# Reading an Antibody Interface with a PadR Domain

How does an antibody grip a surface that water already suits so well? This site, on a PadR N-terminal domain-containing transcription regulator from Bacteroidota, is rich in amides and charges, and any polar group that gives up its water needs a good partner in return. All structures and outcomes here are computed rather than measured, so the binding effects may be mistaken.

The target: MKKYQLGEFEEVVLLTICILNNDAYSIAIKDEIESRLARTVSMGALHTALVRLEDKGYLKSFAGESTEERAGRPKRYFKITSLGKKAMQHAKSTRDELWQAIPQTVWQANLATN

The starting antibody Fv: VH: QVQLQESGPGLVKPSETLSLTCTVSGFSMKTHNFHWVRQAPGKGLEWLGVIAGDGGTQYNTPFTSRLTISVDTSKNQFSLKLSSVTAADTAVYYCARQQLKALAHWGQGTLVTVSS VL: EIVLTQSPDFQSVTPKEKVTITCRASQSIITALHWYQQKPDQSPKLLIKHASTLEKGIPSRFSGSGSGTDFTLTINSLEAEDAATYYCQQSYTGLVTFGQGTKLEIK

Predicted starting complex, target first:
């Protein structure tokens, strides 16, 4: 059985595509990540992640409408697939399970030793 | 050319359901988000909700129990139903299309009056 | 809920003067702030998107600035046709809100 595989940056990209929802083209995705997370993202790293996510079946892409932009070229937009939603939900659920398993003594001990 | 046009009854009785349709043209609906915004006479803009072309919705919190937004891409339409209306629901109702998170395209608006 | 508070509610202005309208958000919205103009009996019209990007076809006398919680719409040389009500709107979350509006009238 194939496991959902989702790297940290791939998960950030998927989450950002969901936040943008139908407005998710490459430059918008980069700008949204950088502004929300204060994190520098190269267009090359983003493009690699988008290709890998699409190859895994977590995204699909499509050409948008022509705009009144100078070149008239449509932007390429990305939308999460049903499989991508499942992968993202599984990553969250797994992390939540690990968080819940942390013994409370981890969070309390530093106050006792100060 | 992107065009949006609201249509529906201009008069609705109290306690009944306000029903409006926005007809869109010049683009495919499936890859866009569509909003309803209203404006009571002499008042500001109030956001009601959004629908994605694939049917996903989100409603402004005060309206979650009364508001339904739906889309029919085969008819190039999305619609609003607001149940149990009162005089406070008298307003001009606008439909709008989102572009890059902003509301770049608006219908001309339709006045709905709630009166006995 | 993210509340947007505009200032002033109303301003009587002289043509060719510089006009400044502010919008304050109840929490940081980064640059997810848009400005609209609405003339009497007309639909709202998008002016500025993402705090500072001028929408195509909008005169260059309009500009926007700010980030975080404090945003400004500026009209550098007011024209008579700019008499209207101006609204800010945030898109930081999926729950859209508008400011209460700022009405500009010509003296």
């Amino acid at each position: 059985m194939k496991k959902y595989q989702l790297g940290e940056f791939e998960e950030v990209v998927l989450l950002t595509i969901c936040i943008l929802n139908n407005d998710a083209y490459s430059i918008a995705i980069k700008d949204e990540i950088e502004s929300r997370l204060a994190r520098t993202v190269s267009m090359g790293a983003l493009h690699t992640a988008l290709v890998r996510l699409e190859d895994k079946g977590y995204l699909k892409s499509f050409a948008g409408e022509s705009t009144e932009e100078r070149a008239g070229r449509p932007k390429r937009y990305f939308k999460i697939t049903s499989l991508g939603k499942k992968a993202m939900q599984h990553a969250k659920s797994t992390r939540d399970e690990l968080w819940q398993a942390i013994p409370q003594t981890v969070w309390q001990a530093n106050l006792a030793t100060n | 050319q992107v065009q949006l046009q609201e249509s529906g009854p201009g008069l609705v009785k109290p306690s009944e359901t306000l029903s409006l349709t926005c007809t869109v043209s010049g683009f495919s609906m499936k890859t866009h988000n569509f909003h309803w915004v209203r404006q009571a006479p002499g008042k500001g803009l109030e956001w009601l909700g959004v629908i994605a072309g694939d049917g996903g919705t989100q409603y402004n919190t005060p309206f979650t129990s009364r508001l339904t937004i739906s889309v029919d891409t085969s008819k190039n339409q999305f619609s609003l139903k607001l149940s149990s209306v009162t005089a406070a629901d008298t307003a001009v109702y606008y439909c709008a299309r989102q572009q890059l998170k902003a509301l770049a395209h608006w219908g001309q608006g339709t006045l709905v009056t709630v009166s006995s | 809920e993210i509340v947007l508070t505009q200032s002033p509610d109303f301003q009587s202005v002289t043509p060719k003067e510089k006009v400044t309208i502010t919008c304050r958000a109840s929490q940081s919205i980064i640059t997810a702030l848009h400005w609209y103009q609405q003339k009497p009996d007309q639909s709202p019209k998008l002016l500025i998107k993402h705090a500072s990007t001028l929408e195509k076809g909008i005169p260059s006398r309009f500009s926007g600035s700010g980030s975080g919680t404090d945003f400004t719409l500026t009209i550098n040389s007011l024209e008579a046709e700019d008499a209207a009500t101006y609204y800010c709107q945030q898109s930081y979350t999926g729950l859209v809100t508008f400011g209460q509006g700022t009405k500009l009238e010509i003296k």

Numbering is sequential along each chain and follows no antibody scheme. At the start, the heavy chain meets the target loop holding Asn21, Asn22, Asp23 and Tyr25, and reaches target Phe62, Glu65 and Lys79. The light chain rests against a target helix at Ser35 and Arg36 and also meets target Glu68. Each variant is made from, and compared with, the best design so far, which we call the parent.

## Heavy H32Q and light K56N

Heavy His32 hydrogen-bonds through its backbone to target Asn22 and lies against target Glu65, while light Lys56 forms a salt bridge with target Glu68. With glutamine and asparagine in their places, which way does binding move?

Downward: predicted binding deteriorates. The variant has no reliable modelled pose, so we cannot trace the loss to a contact or to either change. We keep the starting design.

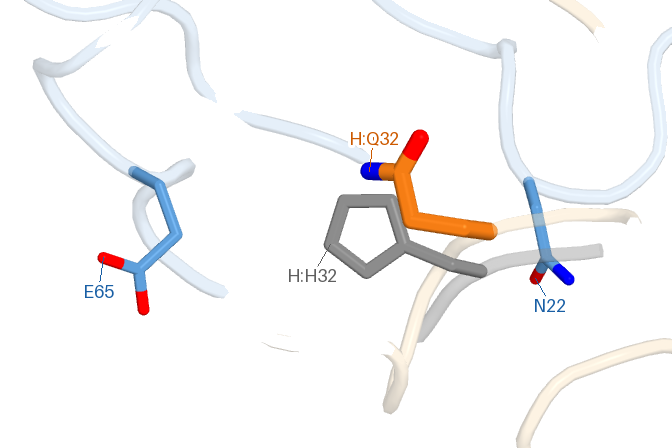
Heavy H32Q beside target Asn22 and Glu65, with the old side chain gray, the new one orange and target residues blue. Only one of the repeated predictions is pictured each time, with dashes for its possible hydrogen bonds; the discussion ignores those that don't recur across predictions.

## Heavy H32Y and N33W

Next to heavy His32 and its contacts with target Asn22 and Glu65, heavy Asn33 hydrogen-bonds to target Asn22 and the backbone of Asn21. How do tyrosine at 32 and tryptophan at 33 change affinity?

They are predicted to lower it sharply, and the parent stays. Again no trustworthy pose emerges. Large rings may crowd a closely fitted polar loop, but this variant cannot separate the changes.

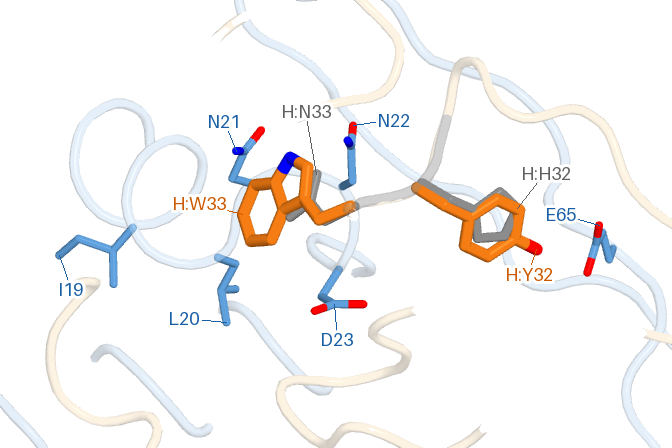
Heavy H32Y and N33W, laid onto the parent's pose, near target Ile19 through Asp23 and Glu65.

## Light A32K

Light Ala32, in CDR-L1, makes no lasting contact with the target. Does a lysine here cost us anything?

No, it gains predicted binding, and this variant becomes the parent. Light Lys32 forms a salt bridge with target Glu32 and a hydrogen bond with target Ser35. Its long, positive side chain probably helps by reaching helix partners that alanine cannot. The gain comes even though light Lys56 loses its bridge to target Glu68.

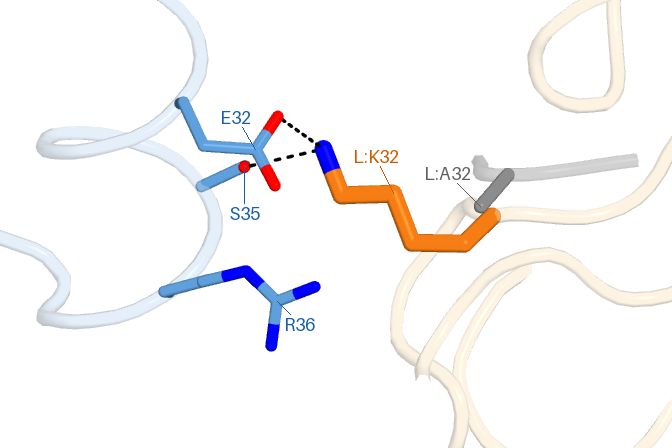
Light A32K with target Glu32, Ser35 and Arg36.

## Light I30S and L33V

Light Ile30 leans on target Ser35 and Arg36, whereas light Leu33, in the same loop, has no steady target partner. With serine and valine there, does the variant gain or lose affinity?

Neither; predicted affinity is about the same, and the parent stays. Light Ser30 hydrogen-bonds to the backbone of target Ser35, light Val33 remains out of contact, and light Lys32 settles against target Arg36. The new contacts may offset the lost packing.

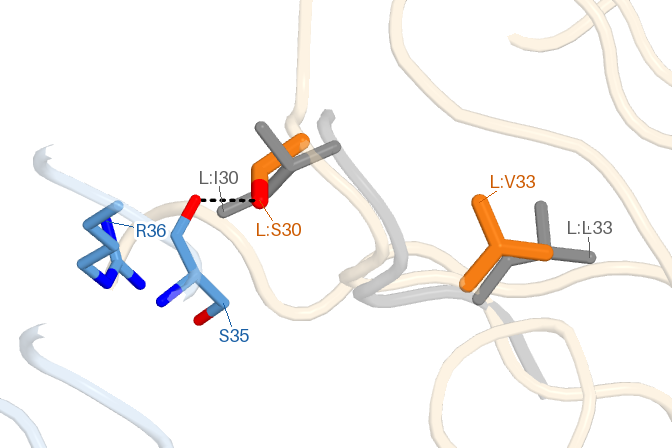
Light I30S and L33V with target Ser35 and Arg36.

## Heavy G26H and D54G

Heavy Gly26 only grazes target Glu65, while heavy Asp54, in CDR-H2, forms a salt bridge with target Lys79. What happens if we go with histidine at 26 and glycine at 54?

Nothing really; computed binding is roughly unchanged, and neither change is kept. Neither new residue holds a target contact. Elsewhere, light Lys32 gains packing against target Arg36 and light Ile30 loses it against target Ser35. Perhaps the lost bridge earns little more than it costs to strip water from its charges.

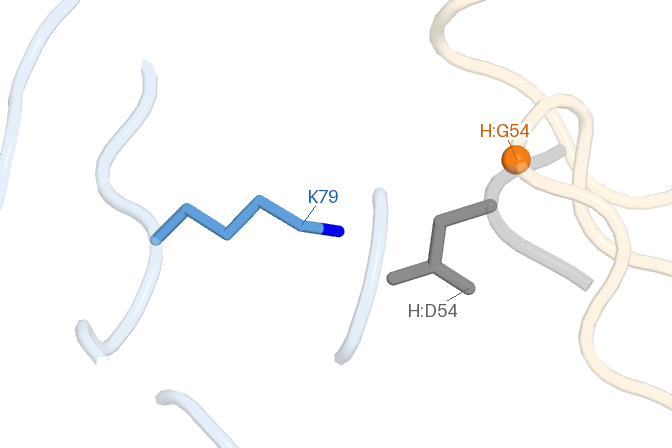
Heavy D54G with target Lys79.

## Heavy R97K

Heavy Arg97, in CDR-H3, pairs with target Glu65 at the start but with Glu68 in the current parent. In which direction does lysine shift binding?

In neither, to judge by the prediction, so arginine stays. Heavy Lys97 finds no steady partner, while heavy Leu100 picks up packing against target Asp23. A salt bridge that switches partners between models may be only loosely held.

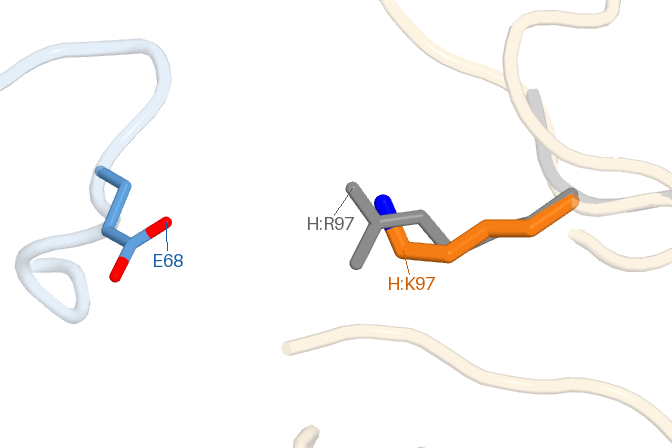
Heavy R97K with target Glu68.

## Light I30A

Return to light Ile30, resting on target Ser35 and Arg36. How does trimming it to alanine change affinity?

It is expected to leave it about the same, and the parent stands. Light Ala30 merely brushes target Ser35, which suggests that isoleucine's bulk contributes little.

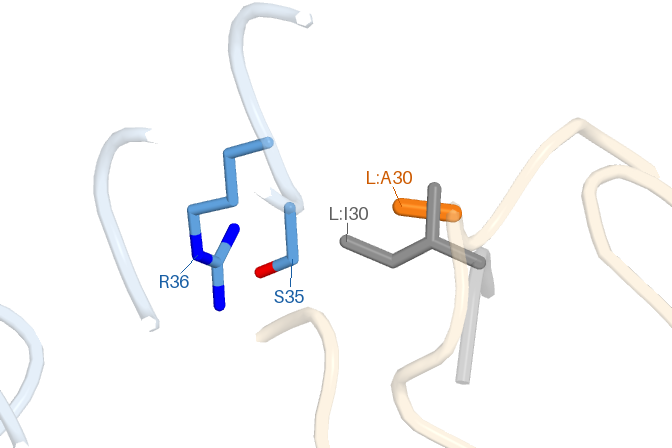
Light I30A with target Ser35 and Arg36.

## Heavy D54T and light I30L

Now threonine replaces heavy Asp54, the partner of target Lys79, and leucine replaces light Ile30 beside target Ser35 and Arg36. Does this cost us anything?

Yes, predicted binding falls, and we keep the parent. Heavy Thr54 scarcely reaches target Lys79, and light Leu30 lies against target Arg36 alone. Earlier variants give up similar contacts without penalty, so these losses do not explain the result, and neither change can be singled out.

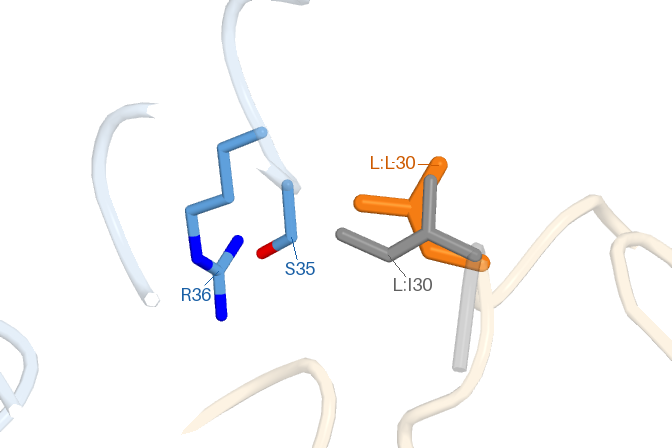
Light I30L with target Ser35 and Arg36.

## Heavy A52D

Heavy Ala52, in CDR-H2, sits just within reach of target Asn21 and Asn22. Does an aspartate variant gain or lose affinity?

It gains predicted affinity and becomes the parent. Heavy Asp52 hydrogen-bonds to target Asn21. The likely reason is that a short carboxylate can accept a hydrogen bond where a methyl group offers the polar loop nothing.

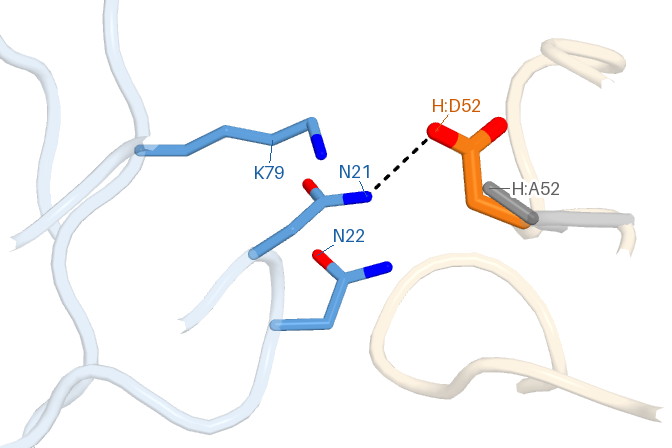
Heavy A52D with target Asn21, Asn22 and Lys79.

## Heavy H32Y

In this parent, heavy His32 hydrogen-bonds to target Glu68 and, through its backbone, to target Asn22. What happens with tyrosine on its own?

Very little; modelled binding holds, and histidine stays. Heavy Tyr32 loses the bond to Glu68 but keeps the backbone bond, which needs no particular side chain. This points to heavy N33W as the likelier cause of the earlier sharp drop, although the parent has since changed.

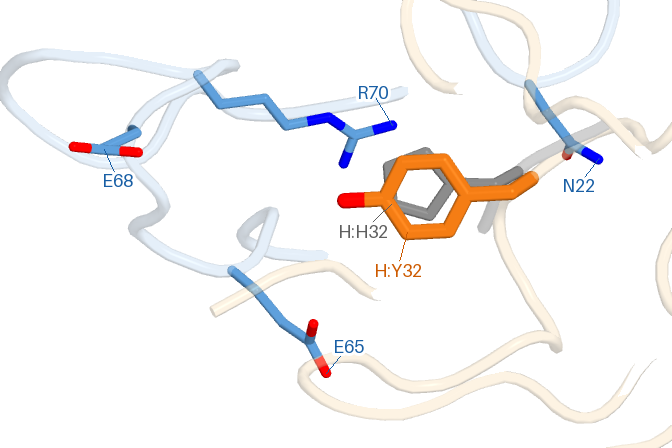
Heavy H32Y with target Asn22, Glu65, Glu68 and Arg70.

## Heavy G53H

Heavy Gly53, next to Asp52, makes glancing contact with target Asn22. Which way does binding go with histidine there?

Downward, the prediction says, so glycine stays. Heavy His53 only skims target Asn22 and Lys79, and heavy Asp52 loses its hydrogen bond to target Asn21. Glycine's small size or backbone freedom probably lets the loop position its neighbour.

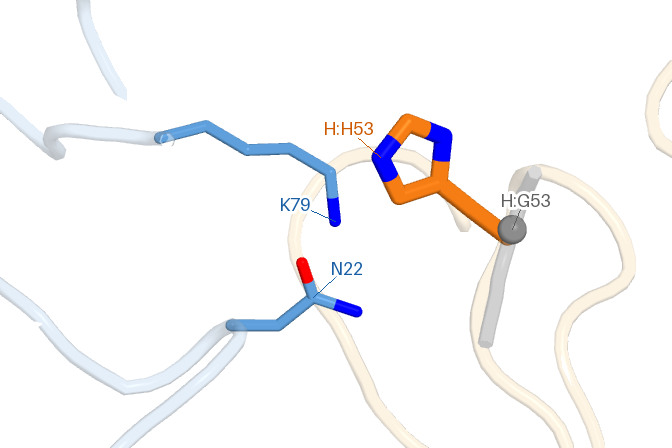
Heavy G53H with target Asn22 and Lys79.

## Heavy S28M and L100D

Heavy Ser28 hydrogen-bonds through its backbone to target Glu65. Heavy Leu100, in CDR-H3, does likewise to target Asp23 and lies against target Tyr25. How do methionine at 28 and aspartate at 100 change affinity?

They are predicted to raise it, and both enter the parent. Heavy Met28 has no steady contact. Heavy Asp100 keeps the backbone bond and adds a hydrogen bond to target Tyr25, though its negative charge sits close to that of target Asp23. The new bond may outweigh that repulsion, but the changes come together, so neither takes sole credit.

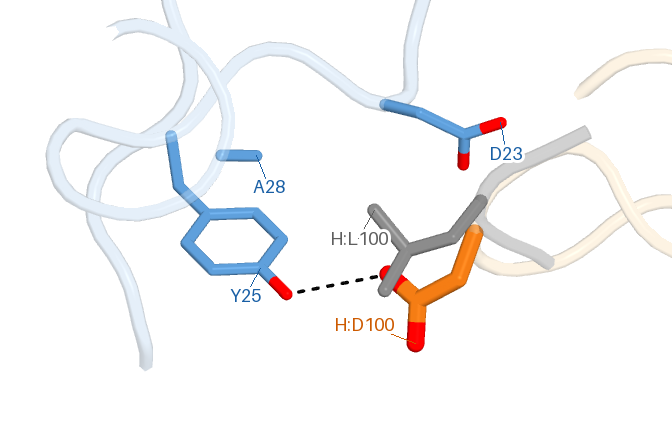
Heavy L100D with target Asp23, Tyr25 and Ala28.

## Heavy T31D and light K32R

Heavy Thr31 rests on target Phe62. Light Lys32 bonds to target Glu32 and Ser35, close to the like charge of target Arg36. Is there a cost to putting aspartate and arginine in their places?

Yes, predicted binding weakens, and the parent stays. Heavy Asp31 still meets Phe62, and light Arg32 bridges to target Asp31 and Glu32 but no longer bonds to Ser35. Heavy Asp52 and Asp100 lose their hydrogen bonds to target Asn21 and Tyr25, and light Ile30 comes away from target Arg36. Either change might shift the whole fit, sacrificing more than an added salt bridge repays.

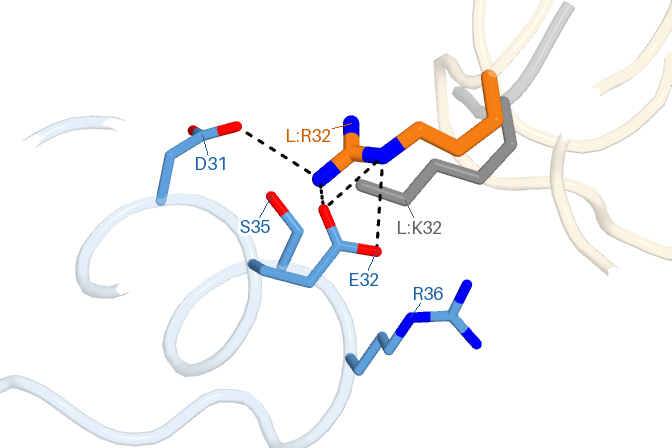
Light K32R with target Asp31, Glu32, Ser35 and Arg36.

## Heavy M28N and K30N

In CDR-H1, heavy Met28 has no regular target partner and heavy Lys30 hardly reaches target Asn22. With asparagine at both, is affinity gained or lost?

Neither; computed affinity is much the same, and we retain the parent. Heavy Asn28 stays out of contact and heavy Asn30 remains marginal, so these side chains probably matter little to the interface.

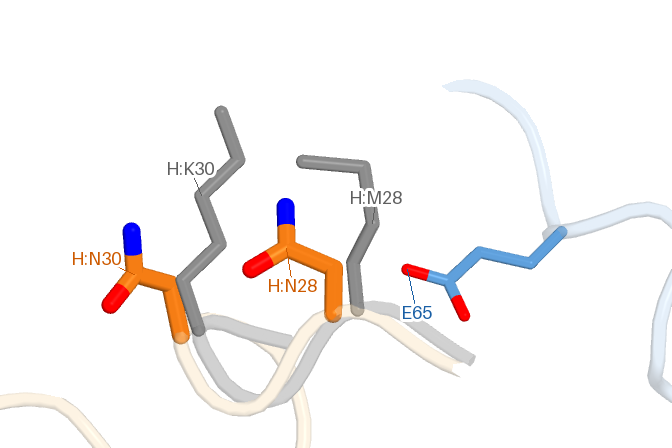
Heavy M28N and K30N with target Glu65.

## Heavy T31Q

Heavy Thr31 sits against Phe62 on a target strand. What happens if we go with the longer glutamine?

Predicted binding is roughly unchanged, so threonine stays. Heavy Gln31 still rests on the ring, while heavy His32 and the backbone of heavy Met28 gain hydrogen bonds to target Glu65. The packing seems to tolerate either shape, and bonds to Glu65 appear to add little.

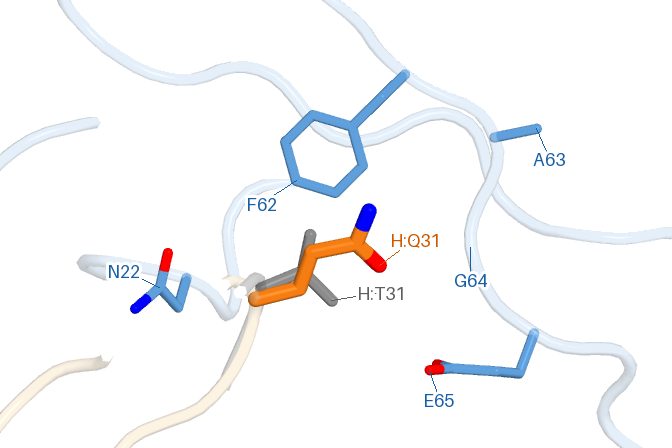
Heavy T31Q with target Asn22 and Phe62 through Glu65.

## Heavy N33Q

Heavy Asn33 hydrogen-bonds to target Asn22 and the backbone of Asn21. Glutamine carries the same amide one carbon farther out. In which direction does binding move?

Downward: modelled binding deteriorates, and asparagine stays. Heavy Gln33 presses against the same residues without those hydrogen bonds, and a new backbone bond from heavy Met28 to target Glu65 does not compensate. The loop apparently needs the amide at asparagine's reach.

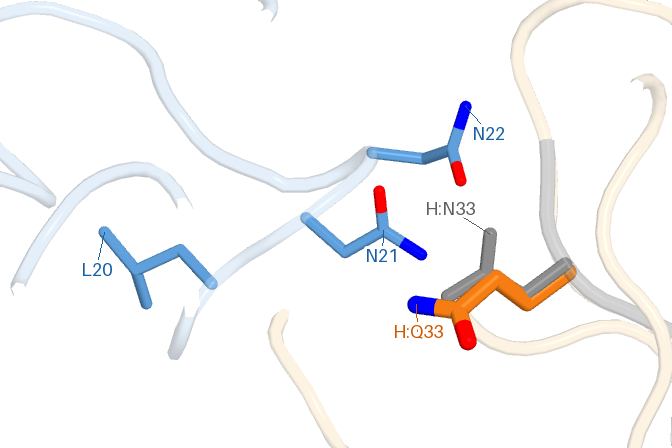
Heavy N33Q with target Leu20, Asn21 and Asn22.

## Light A32K with heavy S28M, A52D and L100D

The best design of the series carries these changes. It is predicted to bind far better than the start, and its interface is modelled with confidence.

Its sequence: VH: QVQLQESGPGLVKPSETLSLTCTVSGFMMKTHNFHWVRQAPGKGLEWLGVIDGDGGTQYNTPFTSRLTISVDTSKNQFSLKLSSVTAADTAVYYCARQQDKALAHWGQGTLVTVSS VL: EIVLTQSPDFQSVTPKEKVTITCRASQSIITKLHWYQQKPDQSPKLLIKHASTLEKGIPSRFSGSGSGTDFTLTINSLEAEDAATYYCQQSYTGLVTFGQGTKLEIK

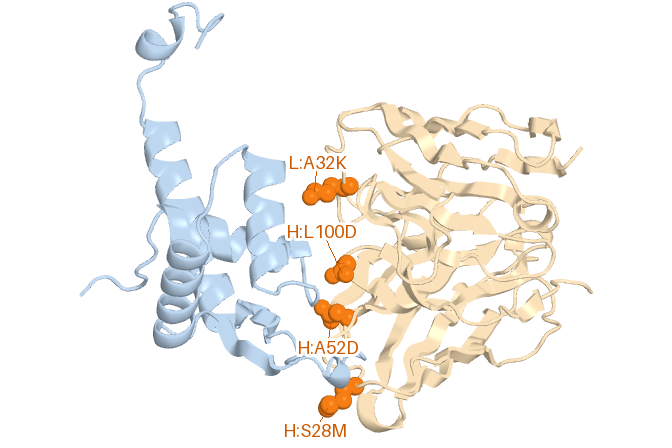
The whole final complex, with the target pale blue, the binder pale orange and side chains that differ from the start as orange spheres.

So what does this target want? Against its loop from Asn21 to Tyr25, the predictions favor short, accurately placed polar side chains: asparagine at heavy 33, aspartate at heavy 52 with glycine beside it, and probably aspartate at heavy 100, whose benefit is seen only together with S28M. Against the helix, they favor lysine at light 32, reaching target Glu32 and Ser35. Heavy Gln98 and Lys101 also bond to target Asp23, and light Tyr92 to target Arg36, though no variant tests them.

The predictions allow more freedom at heavy 28, 30, 31, 32 and 97, and accept small residues at light 30 and glycine at heavy 54. They disfavor longer or bulkier side chains at heavy 33 and 53, along with the pairings of heavy H32Q with light K56N, heavy D54T with light I30L, and heavy T31D with light K32R. Above all, they favor preserving the hydrogen bonds around target Asn21 and Asn22 over adding contacts elsewhere.